# Designing a nanobody against a phage Cro-like repressor

The target is the phage Cro-like repressor of Lactobacillus hokkaidonensis JCM.

Target sequence: MNVEITKKSINIRYIKQLREKNHLSQTQVSKLIGLTSPDKYNRRENGDFNFQATELQALSQLFNVKMENFFF

Starting nanobody, numbered sequentially rather than by an antibody scheme: ELQLVESGGGLVQAGGSLTVSCAASGRTFSIVYMGWSRQAPGKERELVAGIFSDGSISYADTVKGRFTISRDNAKNTLYLQMNSLKPEDTAMYYCAAVLLGRGGEALFYWGQGTQVTVSG

Co-folded model of the target and the binder:
Amino acid sequence: MNVEITKKSINIRYIKQLREKNHLSQTQVSKLIGLTSPDKYNRRENGDFNFQATELQALSQLFNVKMENFFF
Amino acid sequence: ELQLVESGGGLVQAGGSLTVSCAASGRTFSIVYMGWSRQAPGKERELVAGIFSDGSISYADTVKGRFTISRDNAKNTLYLQMNSLKPEDTAMYYCAAVLLGRGGEALFYWGQGTQVTVSG
Repeated sequence: MNVEITKKSINIRYIKQLREKNHLSQTQVSKLIGLTSPDKYNRRENGDFNFQATELQALSQLFNVKMENFFF
Repeated sequence: ELQLVESGGGLVQAGGSLTVSCAASGRTFSIVYMGWSRQAPGKERELVAGIFSDGSISYADTVKGRFTISRDNAKNTLYLQMNSLKPEDTAMYYCAAVLLGRGGEALFYWGQGTQVTVSG
């Protein structure tokens, strides 16, 4: 099965770039998107766990970026 | 419902100073962040400064060293002291707060904005 052709994935690098451009730590962004610890944010930014829809909505409001821009 | 009301905007000459305020009222429990964003004519809204519940602070590069954010927890009031103002700082300044909903989700609240205009 060719997953890359049929599946959209979260553009984690773009999210990281937005965070760094705005001089926000992973701890700070974890609070802004409703995560209980920076370890949970780190795992999302490392690709170990997926960002949830509500977390992406919070990032969208934070960075003034449309939700669809978080996906390849 | 959480309400945010900005005040203190106005016209100031380049090089001058101005302090804007944001009073929070209503449902102020579980606030994890308060901060300032700004939107200049023809530009997108950008983050300016913020204070987090752990006391940490962030600033945009364009305002570092000139702007100071602070919060009076007893009054639920956020301040932005702006020094060495430049015409490029002209914008509508919006107060934002983030609180956690019952499901743990982040909820953003925005004020109506206060205009800051820097001439010269």

Every structure here is predicted, and the effect of each mutation is inferred from the computed interface, not measured.

## I57->T + S58->N

Problem: In the binder's CDR2, I57 grazes target Q28, while S58 brushes target H23, L24 and Q28. What do threonine and asparagine do here?

Solution: The candidate ranks better than the start and becomes the reference, the design on which further mutations build. T57 stays peripheral, but N58 hydrogen-bonds to the backbone of target N22 and rests against L24, making its longer amide the likelier contributor.

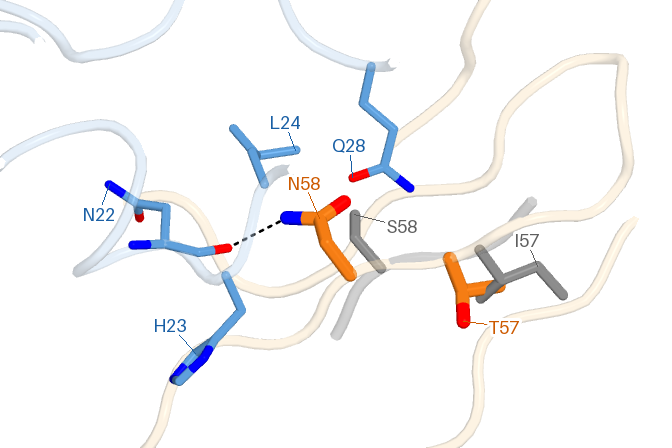
I57->T + S58->N beside target N22, H23, L24 and Q28, with old side chains gray, new ones orange and target residues blue. These views use one predicted model apiece and draw its polar contacts as dashes; a bond that most other predictions lack is treated as absent in the text.

## L99->R + A106->S

Problem: In CDR3, L99 has no lasting contact and A106 lies against target I33. How does a more polar pair fare?

Solution: The calculation favors it, and both mutations carry forward. The S106 hydroxyl bonds to the target backbone at L32 and G34, a possible source of the gain. R99 finds no steady partner.

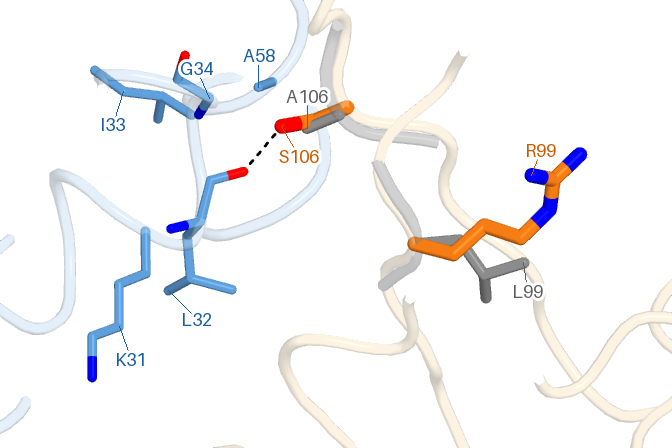
L99->R + A106->S with target L32, I33 and G34.

## Y33->M + S106->F

Problem: Y33 in CDR1 leans on target L32, and S106 bonds to the nearby target backbone. What if both become nonpolar?

Solution: This candidate scores far below the reference and cannot be placed reliably on the target. Phenylalanine is bulky and lacks serine's hydroxyl, though losing the Y33 ring may matter as much.

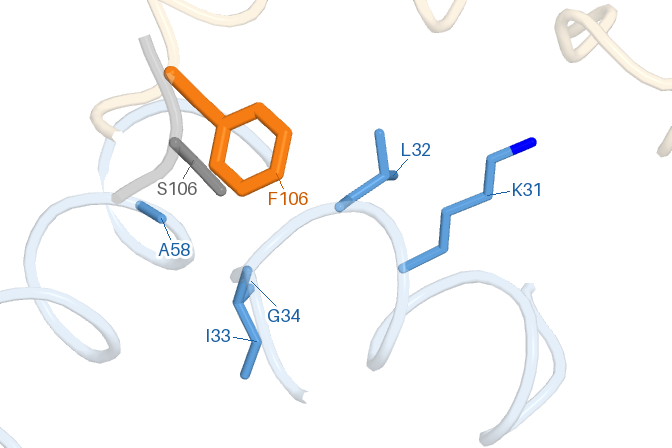
S106->F near target L32, I33 and G34.

## D54->R + T57->R

Problem: In CDR2, D54 forms a salt bridge with target K31, and the T57 backbone hydrogen-bonds to target Q28. How do arginines compare?

Solution: They rank far worse, leaving the binding mode uncertain. Reversing the charge beside a lysine plausibly turns attraction into repulsion, and R57 adds further positive charge.

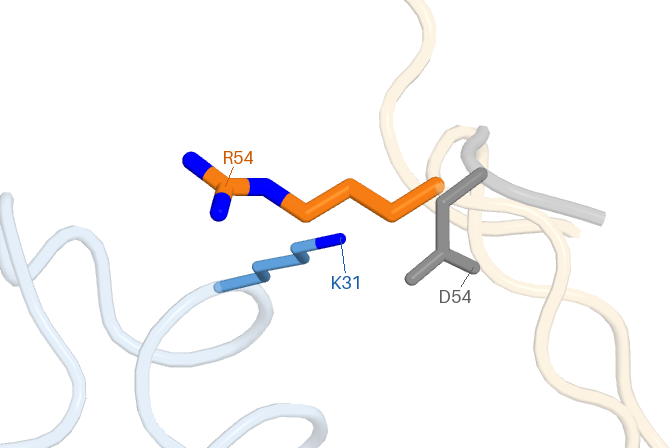
D54->R beside target K31.

## S53->D + S106->A

Problem: S53 in CDR2 has no stable partner, while S106 bonds to the backbone of target L32 and G34. What follows from adding an acid and restoring alanine?

Solution: The pair is predicted to be advantageous and becomes the reference. D53 joins D54 in pairing with target K31, and A106 again meets target I33. The added charge attraction probably outweighs any cost of losing the hydroxyl.

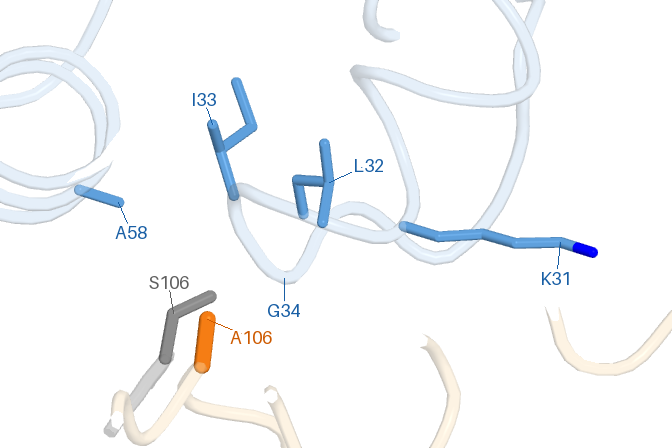
S106->A next to target L32, I33 and G34.

## Y33->V + D54->S

Problem: Y33 covers target L32, and D54 pairs with target K31. What happens with smaller side chains?

Solution: The calculation strongly disfavors them and finds no dependable arrangement. Losing aromatic surface, negative charge or both could be responsible.

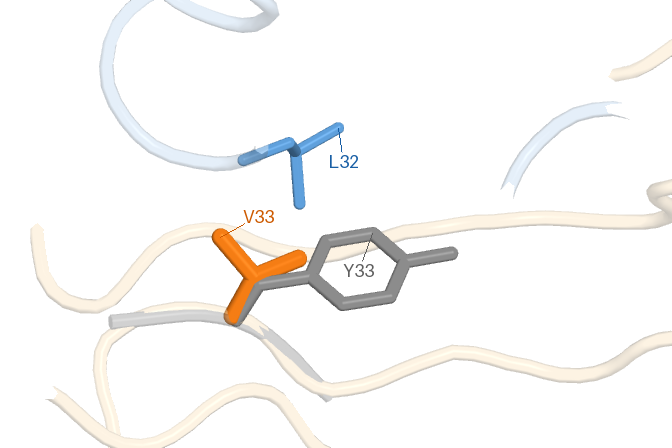
Y33->V beside target L32.

## N58->S + F108->V

Problem: N58 engages target N22 and L24, while F108 in CDR3 sits against target A58, Q61 and L62. Does shortening both matter?

Solution: The changes are predicted to be tolerated, but the tie leaves the reference in place. S58 loses the hydrogen bond, whereas V108 keeps the same neighbors. Binder W110 gains contacts with target Q61 and L62, and binder F52 with target K31, perhaps offsetting losses at binder R45, L47 and D54.

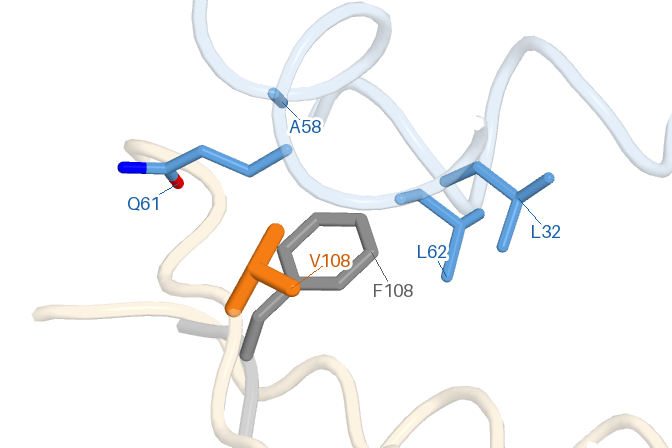
F108->V with target A58, Q61 and L62.

## F52->S + T57->A

Problem: F52 in CDR2 spans target L24, Q28 and L32, while T57 skims Q28. What do serine and alanine make of this site?

Solution: They score far below the reference. Each only grazes target Q28. Because T57 has little contact to lose, removal of the ring from the target's leucines is the likelier cause.

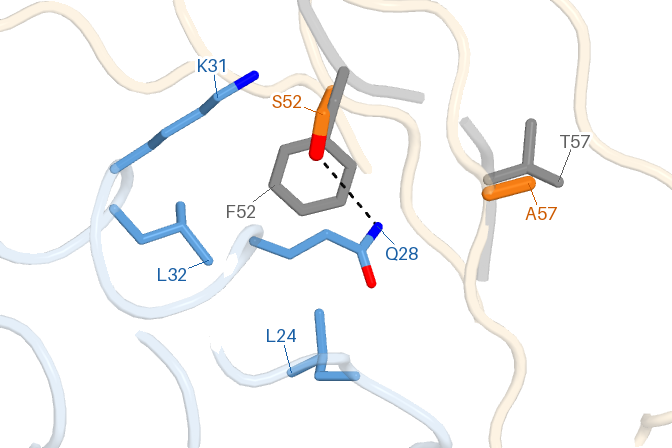
F52->S + T57->A near target L24, Q28 and L32.

## V98->I + L100->I

Problem: In CDR3, V98 presses on target L32, and L100 lightly touches target K31 and G34. Do such conservative mutations register?

Solution: They do, and the candidate ranks worse. The isoleucines keep the same neighbors, so the contacts do not explain the drop.

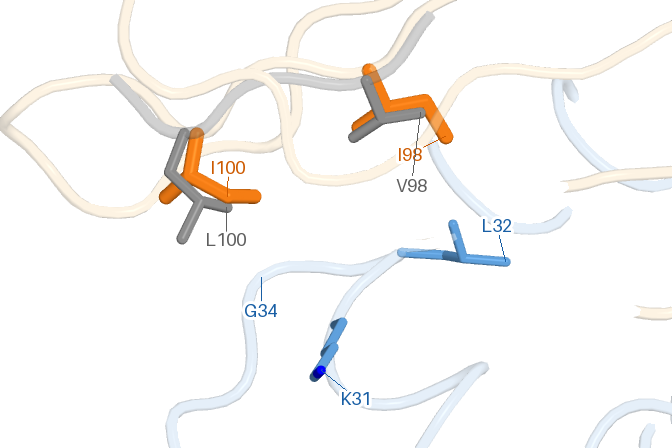
V98->I + L100->I with target K31, L32 and G34.

## F52->R + A106->S

Problem: F52 lies across target L24, Q28 and L32, and A106 meets target I33. How are a charge and a hydroxyl received?

Solution: They are heavily disfavored, with no trustworthy placement. S106 has already appeared in a reference, so suspicion falls on R52, which would bring positive charge to a greasy patch near target K31.

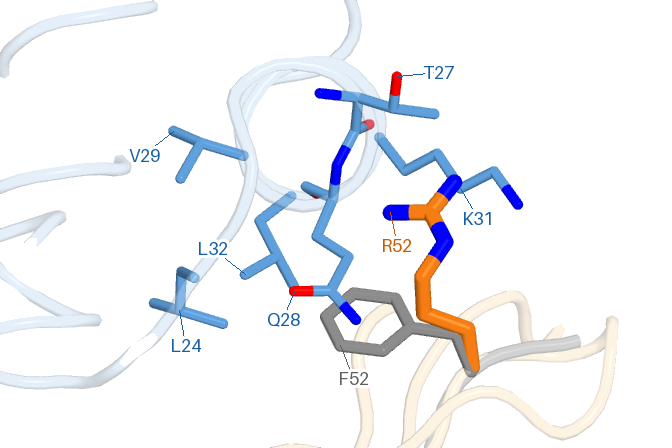
F52->R among target L24, Q28, K31 and L32.

## F52->Q + N58->L

Problem: F52 and N58 both touch target L24, and N58 also bonds to the backbone of target N22. What if the polar and nonpolar roles trade places?

Solution: The candidate ranks far worse, and its position is unresolved. Glutamine offers no aromatic face and leucine no side-chain hydrogen bond, so either could be at fault.

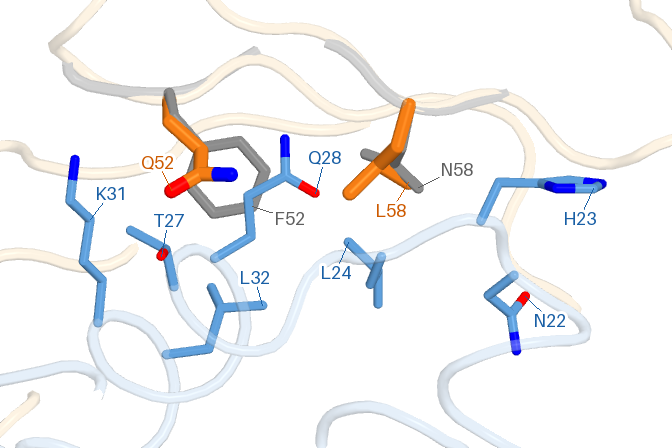
F52->Q + N58->L near target N22, L24, Q28 and L32.

## Y33->S + T57->A

Problem: Y33 rests on target L32, and T57 just reaches target Q28. What does trimming both do?

Solution: The result scores far below the reference. The binder shifts, and neither new residue holds a contact. This suggests that the bulk of Y33 helps seat the nanobody.

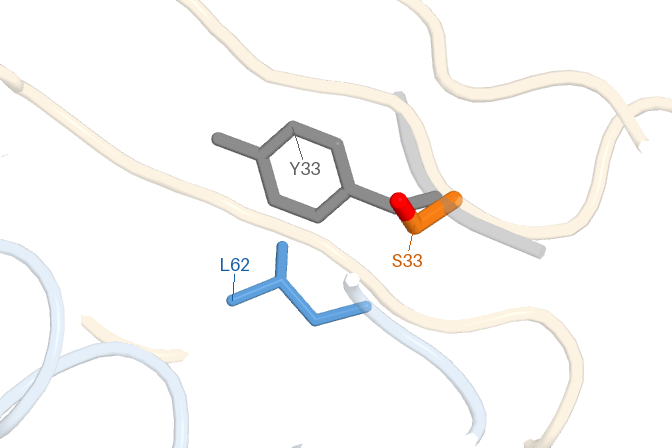
Y33->S with target L62.

## S56->E + N58->D

Problem: In CDR2, S56 hydrogen-bonds to target Q28, and N58 to the backbone of target N22. How do further acids fare in this loop?

Solution: They are predicted to be very damaging, and no convincing complex emerges. These positions face neutral groups, and aspartate cannot donate a hydrogen bond as asparagine can. Crowding charge into an already acidic loop may also hurt.

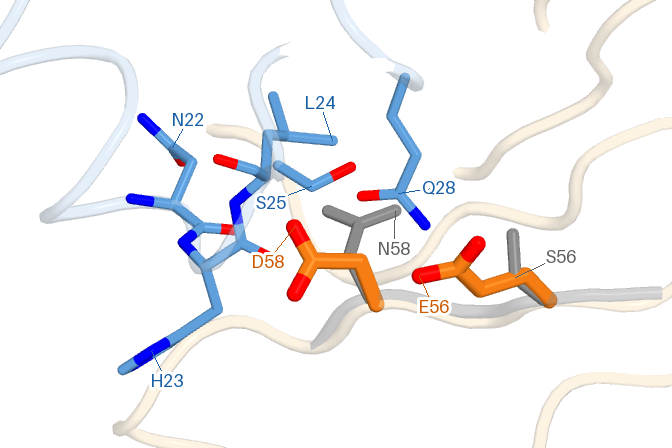
S56->E + N58->D beside target N22, L24 and Q28.

## V98->Y + F108->Y

Problem: V98 contacts target L32, and F108 the target helix at A58, Q61 and L62. What do tyrosines bring?

Solution: They rank far worse. Y98 still meets target L32 and Y108 bonds to the target backbone at L32 and A58, yet Y108 leaves target L62 and framework R45 loses its bond to target Q61. The extra bulk may disturb the fit more than new hydrogen bonds can repay.

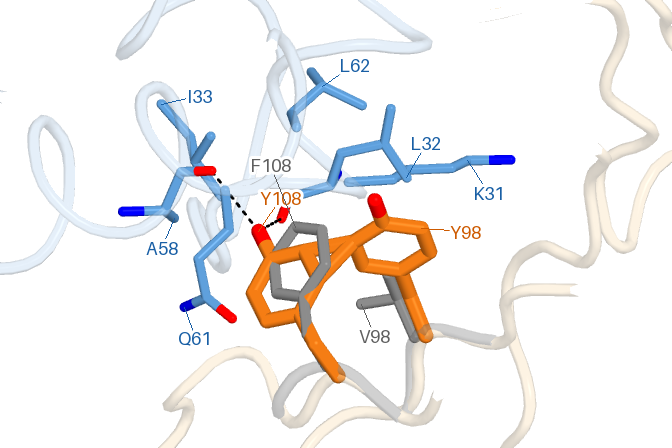
V98->Y + F108->Y with target L32, A58, Q61 and L62.

## D53->Q + G104->T

Problem: D53 pairs with target K31, and G104 in CDR3 brushes target G34. What if one loses its charge and the other gains a side chain?

Solution: The calculation strongly disfavors this. Q53 has no lasting contact, and T104 merely skims target I33, G34 and T36. The missing salt bridge is a likely cause, although replacing glycine could also strain CDR3.

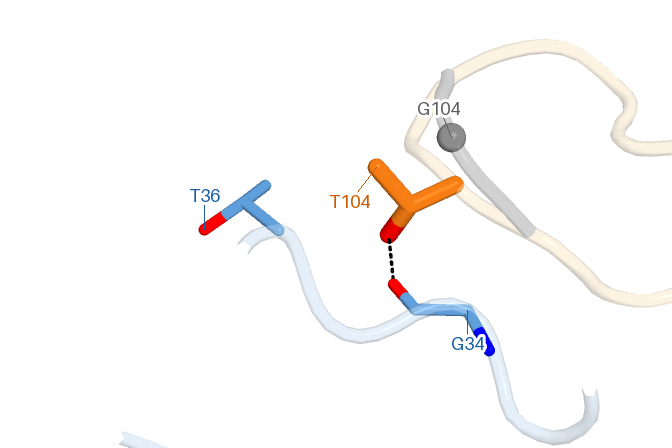
G104->T near target G34 and T36.

## V32->I + A106->S

Problem: Binder V32 in CDR1 leans on target K31, and A106 on target I33. Does slightly enlarging each make a difference?

Solution: The candidate scores about level with the reference and is not adopted. I32 keeps its contact, and S106 bonds to the backbone of target L32 and G34. Framework D61 gains a backbone bond to target K21 as R45 loses its bond to target Q61, apparently an even trade.

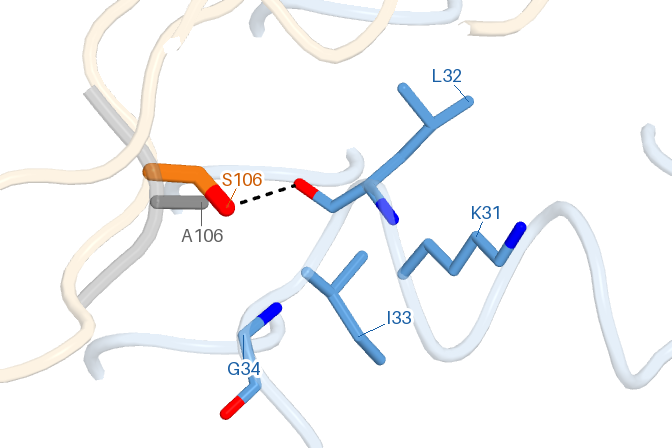
A106->S beside target L32, I33 and G34.

## Y33->R + A106->P

Problem: Binder Y33 and A106 touch target L32 and I33, respectively. How do a long charged residue and a rigid one compare?

Solution: The pair is predicted to be tolerated, without displacing the reference. R33 still lies on target L32, and P106 touches target L32 and I33. Arginine's long stem and flat tip may stand in for the ring, or proline may compensate.

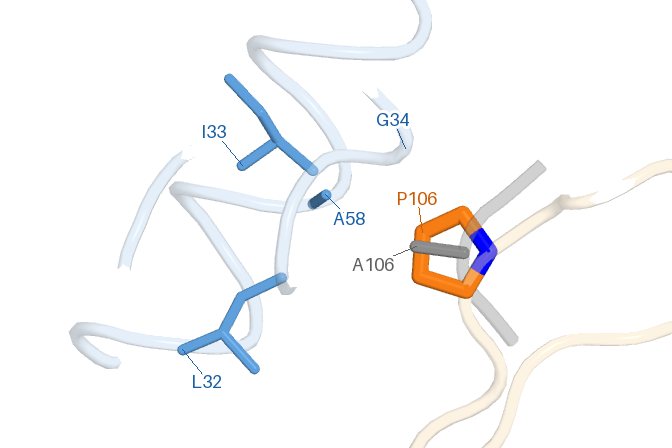
A106->P next to target L32 and I33.

## Y33->M + N58->Q

Problem: Y33 sits on target L32, while N58 engages target N22 and L24. What happens with more flexible side chains?

Solution: The candidate ranks far worse. Both new residues preserve those contacts, but framework L47 loses target N22, L62 and F63. The longer amide or the missing ring may nudge the framework away.

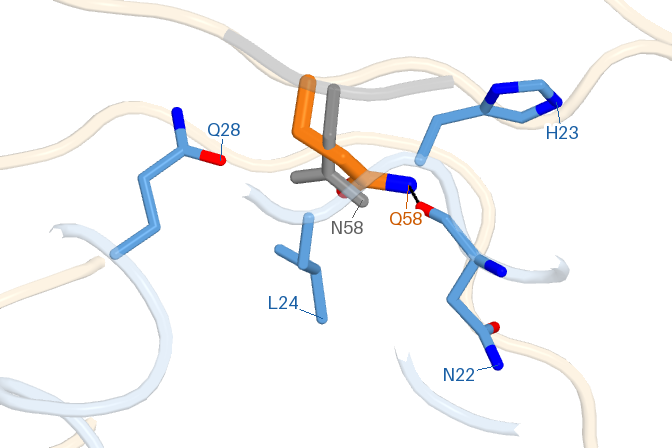
N58->Q near target N22, H23 and L24.

## A106->S + L107->V

Problem: A106 meets target I33, while its CDR3 neighbor L107 has no steady partner. What do serine and valine change?

Solution: The ranking is about the same, so the reference stands. S106 touches target I33 and bonds to the backbone of target L32, while V107 remains unengaged. Alanine and serine seem roughly interchangeable at 106.

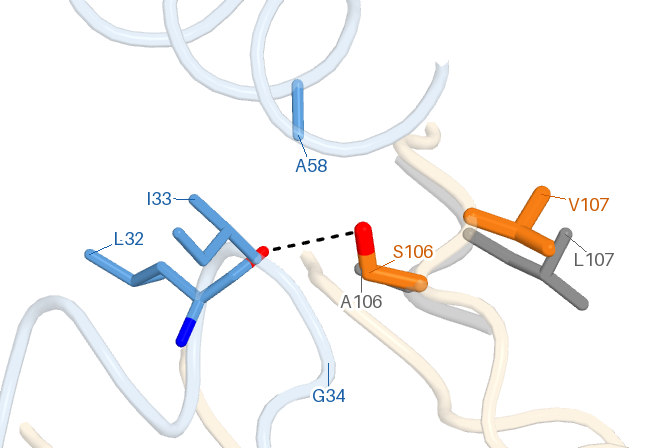
A106->S + L107->V with target L32, I33 and G34.

## The resulting design and what the target wants

The best design comes from the S53->D + S106->A candidate and ranks far better than the start. Overall it carries S53->D + I57->T + S58->N + L99->R, with alanine restored at 106.

Final sequence: ELQLVESGGGLVQAGGSLTVSCAASGRTFSIVYMGWSRQAPGKERELVAGIFDDGSTNYADTVKGRFTISRDNAKNTLYLQMNSLKPEDTAMYYCAAVRLGRGGEALFYWGQGTQVTVSG

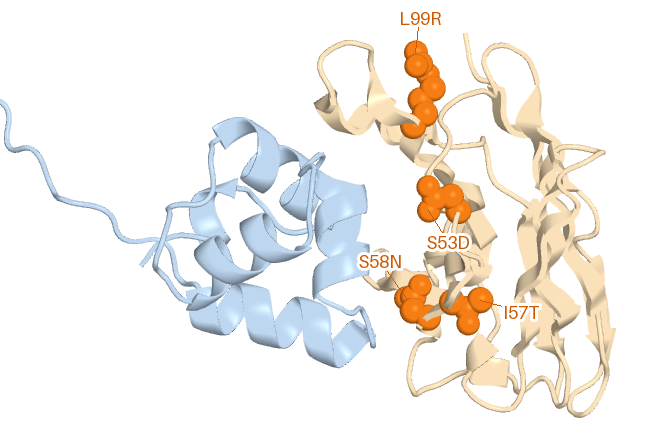
The final complex, with the target pale blue, the binder pale orange and side chains that differ from the start as orange spheres.

Because mutations come in pairs, each position's role is an inference. The predictions favor nonpolar cover for target L24 and L32, supplied by binder F52 with Y33 and V98. Every candidate replacing F52 ranks far worse, as does every one replacing Y33 except Y33->R + A106->P.

Around this patch, they favor acids at binder 53 and 54 for target K31, and compact, neutral hydrogen-bonding residues at 56 and 58 for target Q28 and the N22 backbone. Binder 106 suits a small residue, such as alanine, serine or proline, beside target I33. Binder 108 suits a hydrophobic one, phenylalanine or possibly valine, against target A58, Q61 and L62. Framework R45, L47 and D61 complete the modelled interface.

The calculation disfavors candidates that put arginine in CDR2, acids at 56 and 58, small residues at 33 or 52, or extra bulk at 98, and added hydrogen bonds are no assurance of a better ranking.